# Nanobody replacements against an archaeal Roadblock/LAMTOR2 domain

The nanobody covered a surface of an archaeal Roadblock/LAMTOR2 domain-containing protein formed by its N-terminal helix, a methionine-rich loop and neighbouring strands. All structures and outcomes described here were computed, and none came from an assay.

Target: MSELSAVKSALDRIEAMEHVTDAALISRGGMFVMGSTPAEAHRETFSAMCAIILGAGQTVTADMRDRMERVKVMMGEKDLILMGAGPKYLVAVTSDSGVDEDKLDLEARDLTDRIESVL

Starting nanobody: QVQLQESGGGLVQPGGSLRLSCAASGLTDNIKFMGWFRQAPGKEREFVAMIALGGDLTDYADSVKGRFTISRDNGKNTVYLQMDSLKPEDTAVYYCAAIDPRYEDLTSPEAVASWGQGTQVTVSS

A model of the two together, with the target as the first chain:
Amino acid sequence: MSELSAVKSALDRIEAMEHVTDAALISRGGMFVMGSTPAEAHRETFSAMCAIILGAGQTVTADMRDRMERVKVMMGEKDLILMGAGPKYLVAVTSDSGVDEDKLDLEARDLTDRIESVL
Amino acid sequence: QVQLQESGGGLVQPGGSLRLSCAASGLTDNIKFMGWFRQAPGKEREFVAMIALGGDLTDYADSVKGRFTISRDNGKNTVYLQMDSLKPEDTAVYYCAAIDPRYEDLTSPEAVASWGQGTQVTVSS
Repeated sequence: MSELSAVKSALDRIEAMEHVTDAALISRGGMFVMGSTPAEAHRETFSAMCAIILGAGQTVTADMRDRMERVKVMMGEKDLILMGAGPKYLVAVTSDSGVDEDKLDLEARDLTDRIESVL
Repeated sequence: QVQLQESGGGLVQPGGSLRLSCAASGLTDNIKFMGWFRQAPGKEREFVAMIALGGDLTDYADSVKGRFTISRDNGKNTVYLQMDSLKPEDTAVYYCAAIDPRYEDLTSPEAVASWGQGTQVTVSS
């Protein structure tokens, strides 16, 4: 399996998790790379806004001298979870409140490791 | 309709360099990667390199890693393959490819939704 196919496979595993509806790999510049975005969202706008939200969280937490683990935007029926995936990428996950967040953290770390092995 | 136009092939001595270009038009939303495959006489098409259209993620066949560099032009749908330290075994027709990630193995020819016409690269003394 190629290294980039392994990145795709890792993202597909996140998308396939119980309670997850969408999982997208997005550059920190706000460009969609692969995966899925919510059907009601414009993919390019969604990707750009996710990168902005994550960047804002990074700025706030850096001033507090702490490491940002994730940003969670809680909505009426769904959550949007944003996690860094190395210095150039992020992963955006749409889920309901039943998602296994510990497993999600493990899968996001695996995805990050595979991205870094391609770079 | 997806259309791919390659250029930049030619004859070069071993150790030389060439730069291939591929201009794409009509890319559909399902196309997430562009890349290069090659076919030597009597062989099947094999993966060379690919790049994500939404970032800088790249992948290379082991046989070209460290010698070839794939890149793309922001603002245009053009992908480049810089080929350095060329060897006689790099002699092949090089095909630009538009890749749909619906397949698990992105380096399989089956993942290619559209092919270019090909450009000949010949490395000989």

Numbering ran sequentially along each chain, without an antibody scheme. Each trial modified the best design so far, called the incumbent, and was compared with it.

## Trial 1: F33L, L53F, D105S

Binder F33 in CDR1 packed on target L4 and M34, while L53 in CDR2 grazed target M31 and D105 in CDR3 grazed target S5. With these replacements, predicted binding came out far weaker than for the incumbent, and they were discarded. No reliable pose emerged. The smaller leucine may have underfilled a hydrophobic patch, though its effect was not isolated.

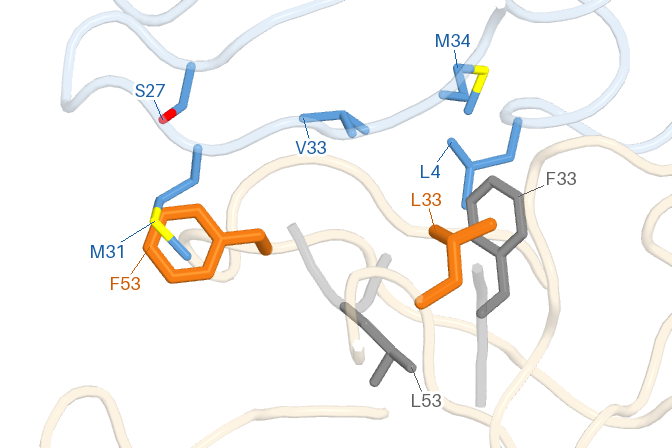
F33L and L53F are shown near target L4, M31 and M34, with old side chains gray, new ones orange and target residues blue. In every panel, a dashed line is a polar contact in that particular model; some don't hold up in repeat predictions, and the text doesn't count them.

## Trial 2: D56N, D59L

In CDR2, binder D56 made a backbone hydrogen bond to target Y89, and D59 hydrogen-bonded to target S2 and the backbone of E3 and L4. The pair pushed modelled binding sharply downward and was dropped. The complex could not be placed with confidence. A carboxylate suits the exposed backbone amides at the start of a helix, and leucine presumably could not substitute.

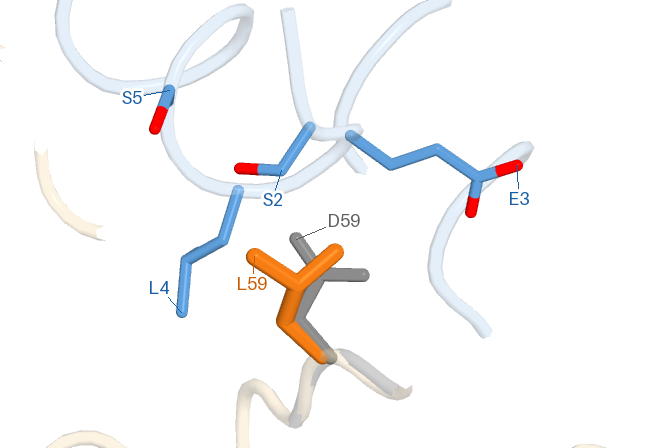
D59L is laid onto the earlier design's pose beside target S2, E3, L4 and S5.

## Trial 3: K32R, G54R

Binder K32 in CDR1 lay against target F32, near the like-charged R43, and G54 in CDR2 skimmed target M31, F32 and V33. Recognition of the target was predicted to improve with these replacements, and both were carried forward.

Binder R32 hydrogen-bonded to the backbone of target F32 and V33 and packed on F32 and M34, while R54 rested on M31. Binder D56 gained a salt bridge with target K88 and further hydrogen bonding to Y89. Arginine's broad, donor-rich tip plausibly suited the target's backbone carbonyls better than lysine did.

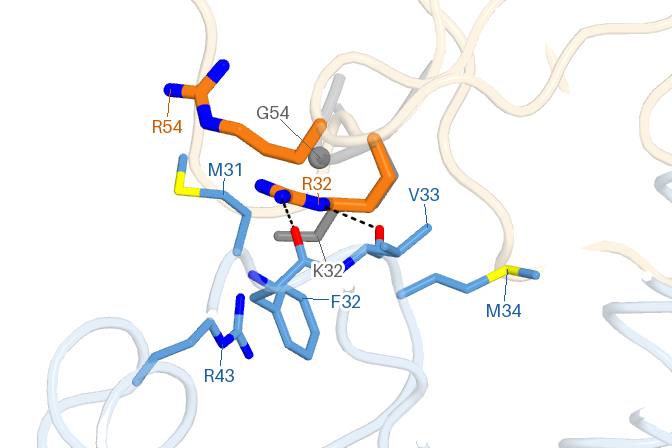
K32R and G54R are shown with target M31, F32, V33, M34 and R43.

## Trial 4: R32W, D56W, L57Y, Y103D

Binder R32 held the target backbone at F32 and V33, D56 engaged target K88 and Y89, and L57 packed on target L4 and Y89. Binder Y103 only brushed target K8. Computed binding suffered greatly, and the incumbent stayed. With no dependable pose, lost polar contacts and crowding by the larger rings were both plausible causes.

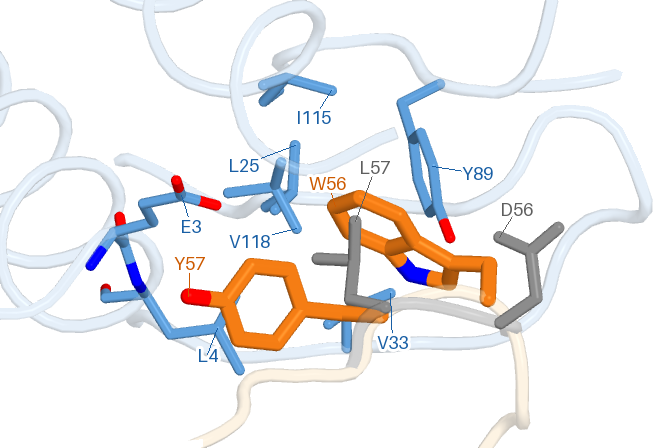
L57Y and D56W are overlaid on the earlier design's pose near target L4, V33, Y89 and V118.

## Trial 5: R32I, F33I, R102W, D105L

Binder R32 and F33 both packed on target M34, R102 had marginal contact with target K8, and D105 hydrogen-bonded to target S5. Taken together, the replacements appeared to disfavor predicted binding strongly and were rejected. The binding mode was uncertain. Isoleucine lacks both arginine's donors and phenylalanine's flat face, so CDR1 may have lost its hold.

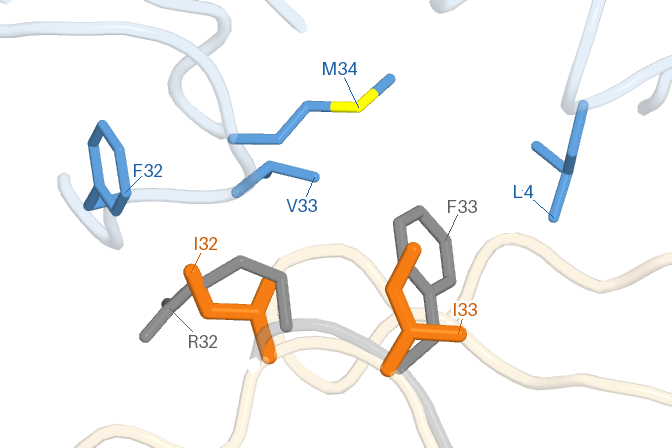
R32I and F33I are superposed on the earlier design's pose beside target L4, F32, V33 and M34.

## Trial 6: R54G, D100G

Binder R54 rested on target M31, and D100 in CDR3 had no steady target contact. Predicted binding came out about equal to that of the incumbent, which was retained. Binder G54 skimmed the target loop and G100 stayed clear, while D29 gained packing on target R43 and L57 on target V118. R54 therefore seemed dispensable, pointing tentatively to R32 as the useful change in trial 3.

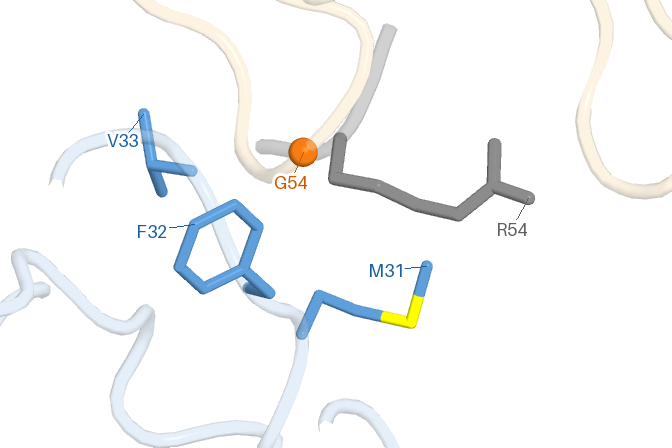
R54G is shown beside target M31, F32 and V33.

## Trial 7: L57S, L106V

Binder L57 packed on target L4 and Y89, and L106 in CDR3 lay against target L4, S5 and K8. These replacements pushed expected binding steeply downward and were not kept. No convincing complex formed in the model. Both shortened side chains around target L4, probably leaving it poorly buried.

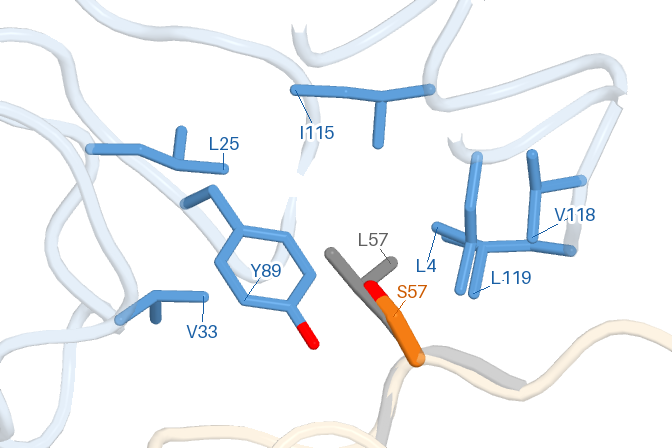
L57S is laid onto the earlier design's pose among target L4, L25, Y89 and V118.

## Trial 8: R54H, L57I

Binder R54 contacted target M31, and L57 sat against target L4 and Y89. Recognition was predicted to deteriorate severely, so the incumbent stood. The pose was again unreliable. Isoleucine branches closer to the backbone than leucine and may have fitted poorly, although the histidine could also have been responsible.

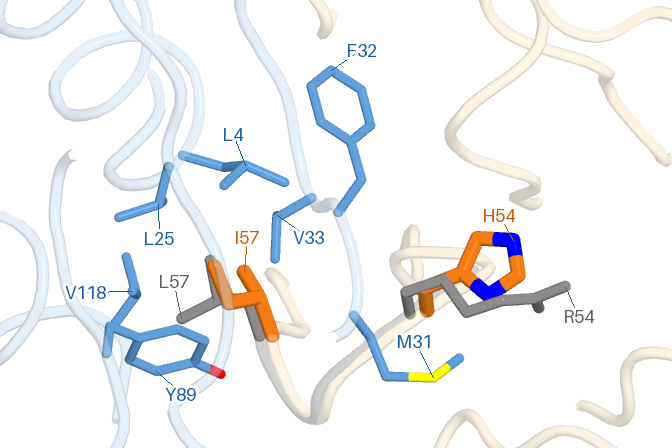
L57I and R54H are shown with target L4, M31, F32 and Y89.

## Trial 9: R54G, T58K, P101T

Binder R54 packed on target M31, and T58 in CDR2 grazed target L4 and V118. In CDR3, binder P101 packed on target K8 and M34 and made a backbone hydrogen bond to K8. Modelled binding improved, and this variant became the incumbent.

Binder G54 and K58 touched the target only lightly. T101 kept the hydrogen bond without the packing, and D59 lost its packing on target E3. These contacts did not explain the gain.

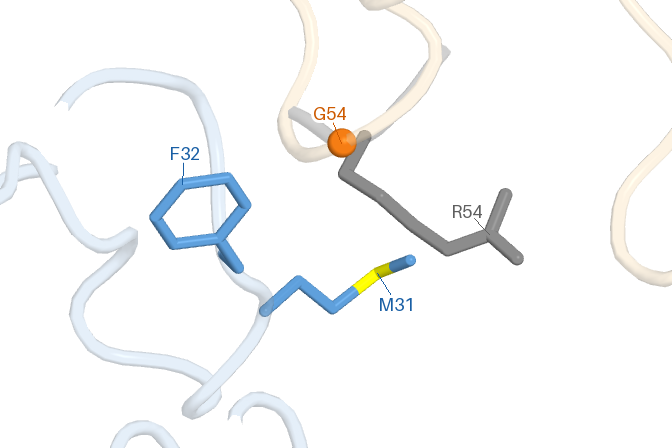
R54G is shown next to target M31 and F32.

## Trial 10: G54M, E104F

Binder G54 skimmed target M31, F32 and V33, and E104 in CDR3 brushed target M1, S5 and K8. As a pair, the replacements appeared to disfavor predicted binding heavily and were discarded.

Binder M54 packed on target M31 and F32, and F104 on target M1, but D29 lost a backbone hydrogen bond to target R43. Bulk at position 54 was an insufficient explanation, since arginine had been tolerated. Losing an acid near target K8 may have mattered.

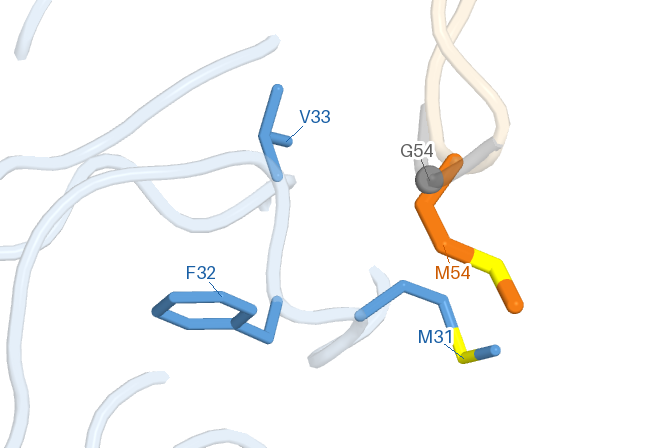
G54M is shown against target M31, F32 and V33.

## Trial 11: D56L, D59W

Binder D56 paired with target K88 and hydrogen-bonded to Y89, while D59 bonded to the start of the target's first helix. Computed binding came out far weaker than for the incumbent, which remained in place. No trustworthy pose was found. As in trial 2, removing both carboxylates probably cost polar contacts that the new side chains could not restore.

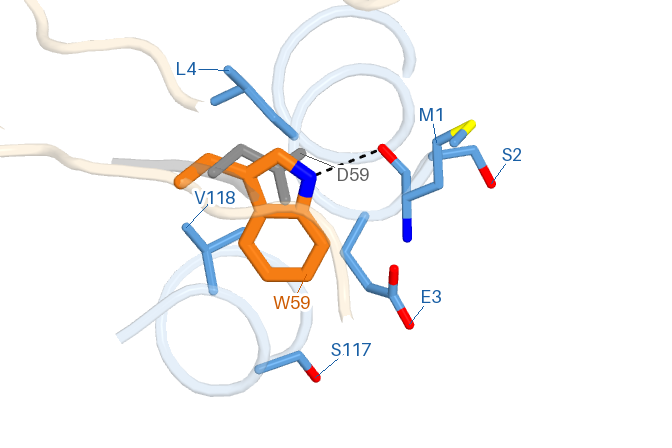
D59W is shown near target S2, E3, L4 and V118.

## Trial 12: G54S, K58R

Binder G54 lay lightly on the target's M31 loop, and K58 grazed target L4 and V118. The pair pushed predicted binding essentially nowhere and was not adopted. Binder S54 hydrogen-bonded to the backbone of target F32 and packed on V33, R58 remained peripheral, and D59 regained packing on target E3. The added contacts evidently brought little net benefit.

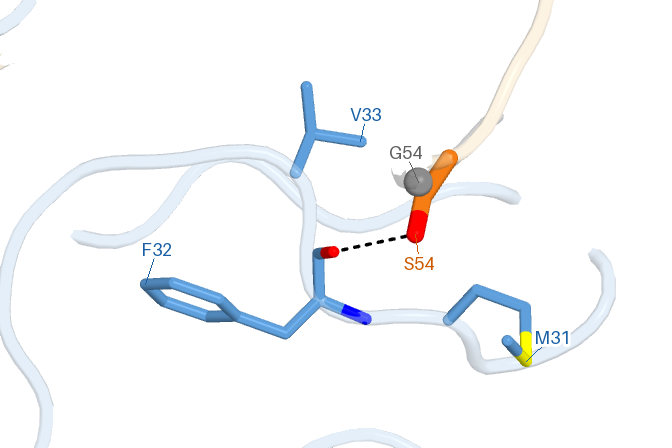
G54S is shown beside target M31, F32 and V33.

## Trial 13: L53I, E104D

Binder L53 had slight contact with target M31, as did E104 with target M1, S5 and K8. Recognition was predicted to continue largely unaltered, and the incumbent was kept. Binder I53 still only grazed M31. D104 formed a salt bridge with target K8 but approached the acidic target D12, so attraction and repulsion may have cancelled.

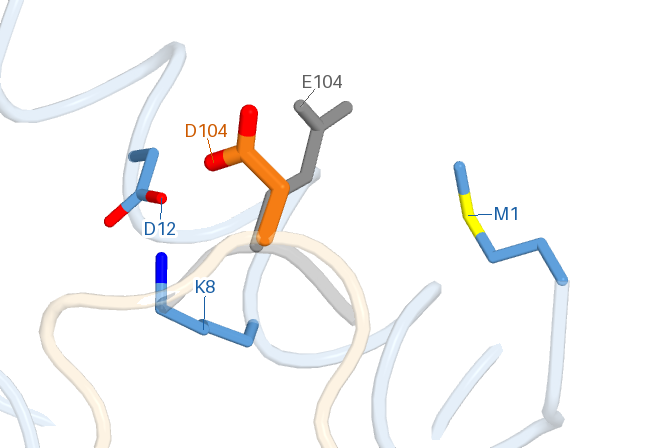
E104D is shown with target M1, K8 and D12.

## Trial 14: R102K, T107S

In CDR3, binder R102 brushed target K8, and T107 brushed target S2 and S5. Expected binding improved, and both replacements were carried forward. The new side chains remained marginal, but binder E104 and D105 gained packing on target M1, and D59 on target E3. The smaller residues may have let the loop settle against the target's N-terminus.

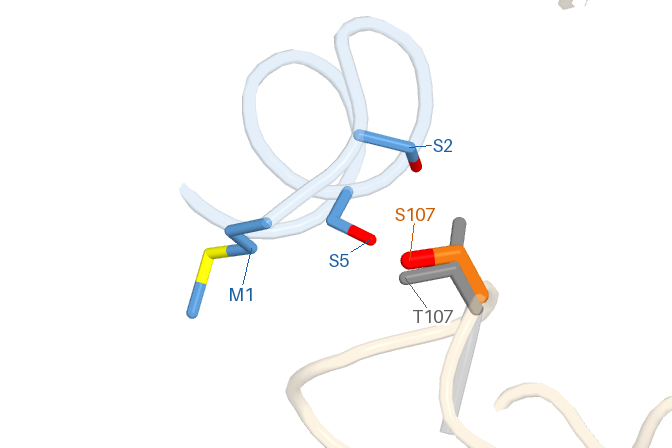
T107S is shown near target M1, S2 and S5.

## Trial 15: D100G, S108G, P109E, A111N

None of these binder CDR3 positions had a steady contact with the target. Taken as a set, the replacements appeared to favor predicted binding, and all were adopted.

The new residues also stayed clear, yet binder D29 gained a salt bridge with target R43, and T101 packed on target M34. An indirect effect through loop shape seemed likely. No single replacement could be credited, and D100G had been part of a neutral pair in trial 6.

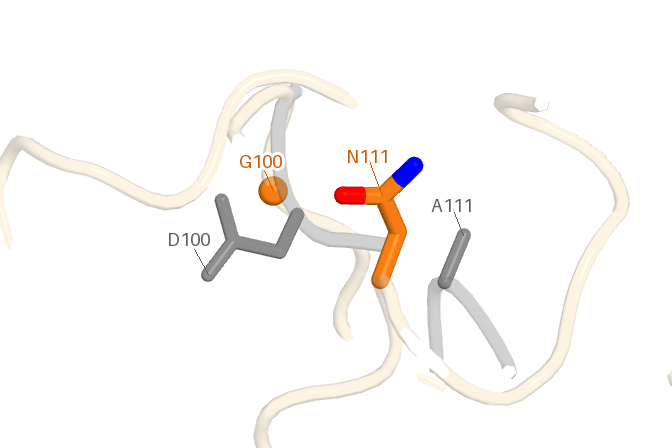
D100G and A111N are shown, with no target residue close enough to be drawn.

## Trial 16: T101A, D105E

Binder T101 packed on target K8 and M34, and D105 packed on target M1 and hydrogen-bonded to S5. Predicted binding came out weaker than for the incumbent, and the pair was rejected. Binder A101 kept only its backbone hydrogen bond to K8. E105 bonded to target S2 and S5 but no longer packed on M1. The lost packing may have outweighed the added hydrogen bonding.

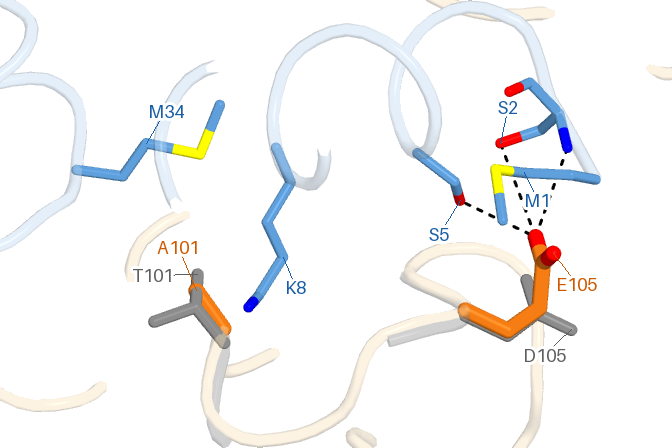
D105E and T101A are shown with target M1, S2, S5, K8 and M34.

## Final design and target preferences

The best design came from trial 15 and carried K32R, T58K, D100G, P101T, R102K, T107S, S108G, P109E and A111N. Its interface was modelled with confidence, and its predicted binding was far better than that of the starting nanobody.

Final nanobody: QVQLQESGGGLVQPGGSLRLSCAASGLTDNIRFMGWFRQAPGKEREFVAMIALGGDLKDYADSVKGRFTISRDNGKNTVYLQMDSLKPEDTAVYYCAAIGTKYEDLSGEENVASWGQGTQVTVSS

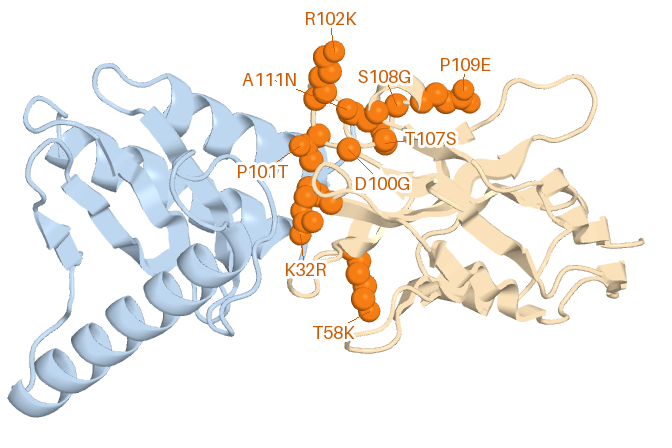
The final complex is shown with the target pale blue, the binder pale orange and side chains that differ from the start as orange spheres.

The predictions favored a hydrophobic enclosure of target L4 by binder F33, M50, L57 and L106, surrounded by polar anchors. These were binder R32 at the target backbone of F32 and V33, D56 at target K88 and Y89, D59 at the helix start, and D29 at target R43. In CDR3, they favored T101 against target K8 and M34, with acids at binder positions 104 and 105 beside target M1 and S5.

Because replacements always came in groups, these preferences remained inferences. The predictions argued against shrinking or reshaping binder F33, L57 and L106, against removing the carboxylates of D56 and D59, and against hydrophobic substitutes for R32. Extra contacts from position 54 offered no clear advantage over glycine, and the more promising room for change lay at CDR3 positions with little or no direct target contact.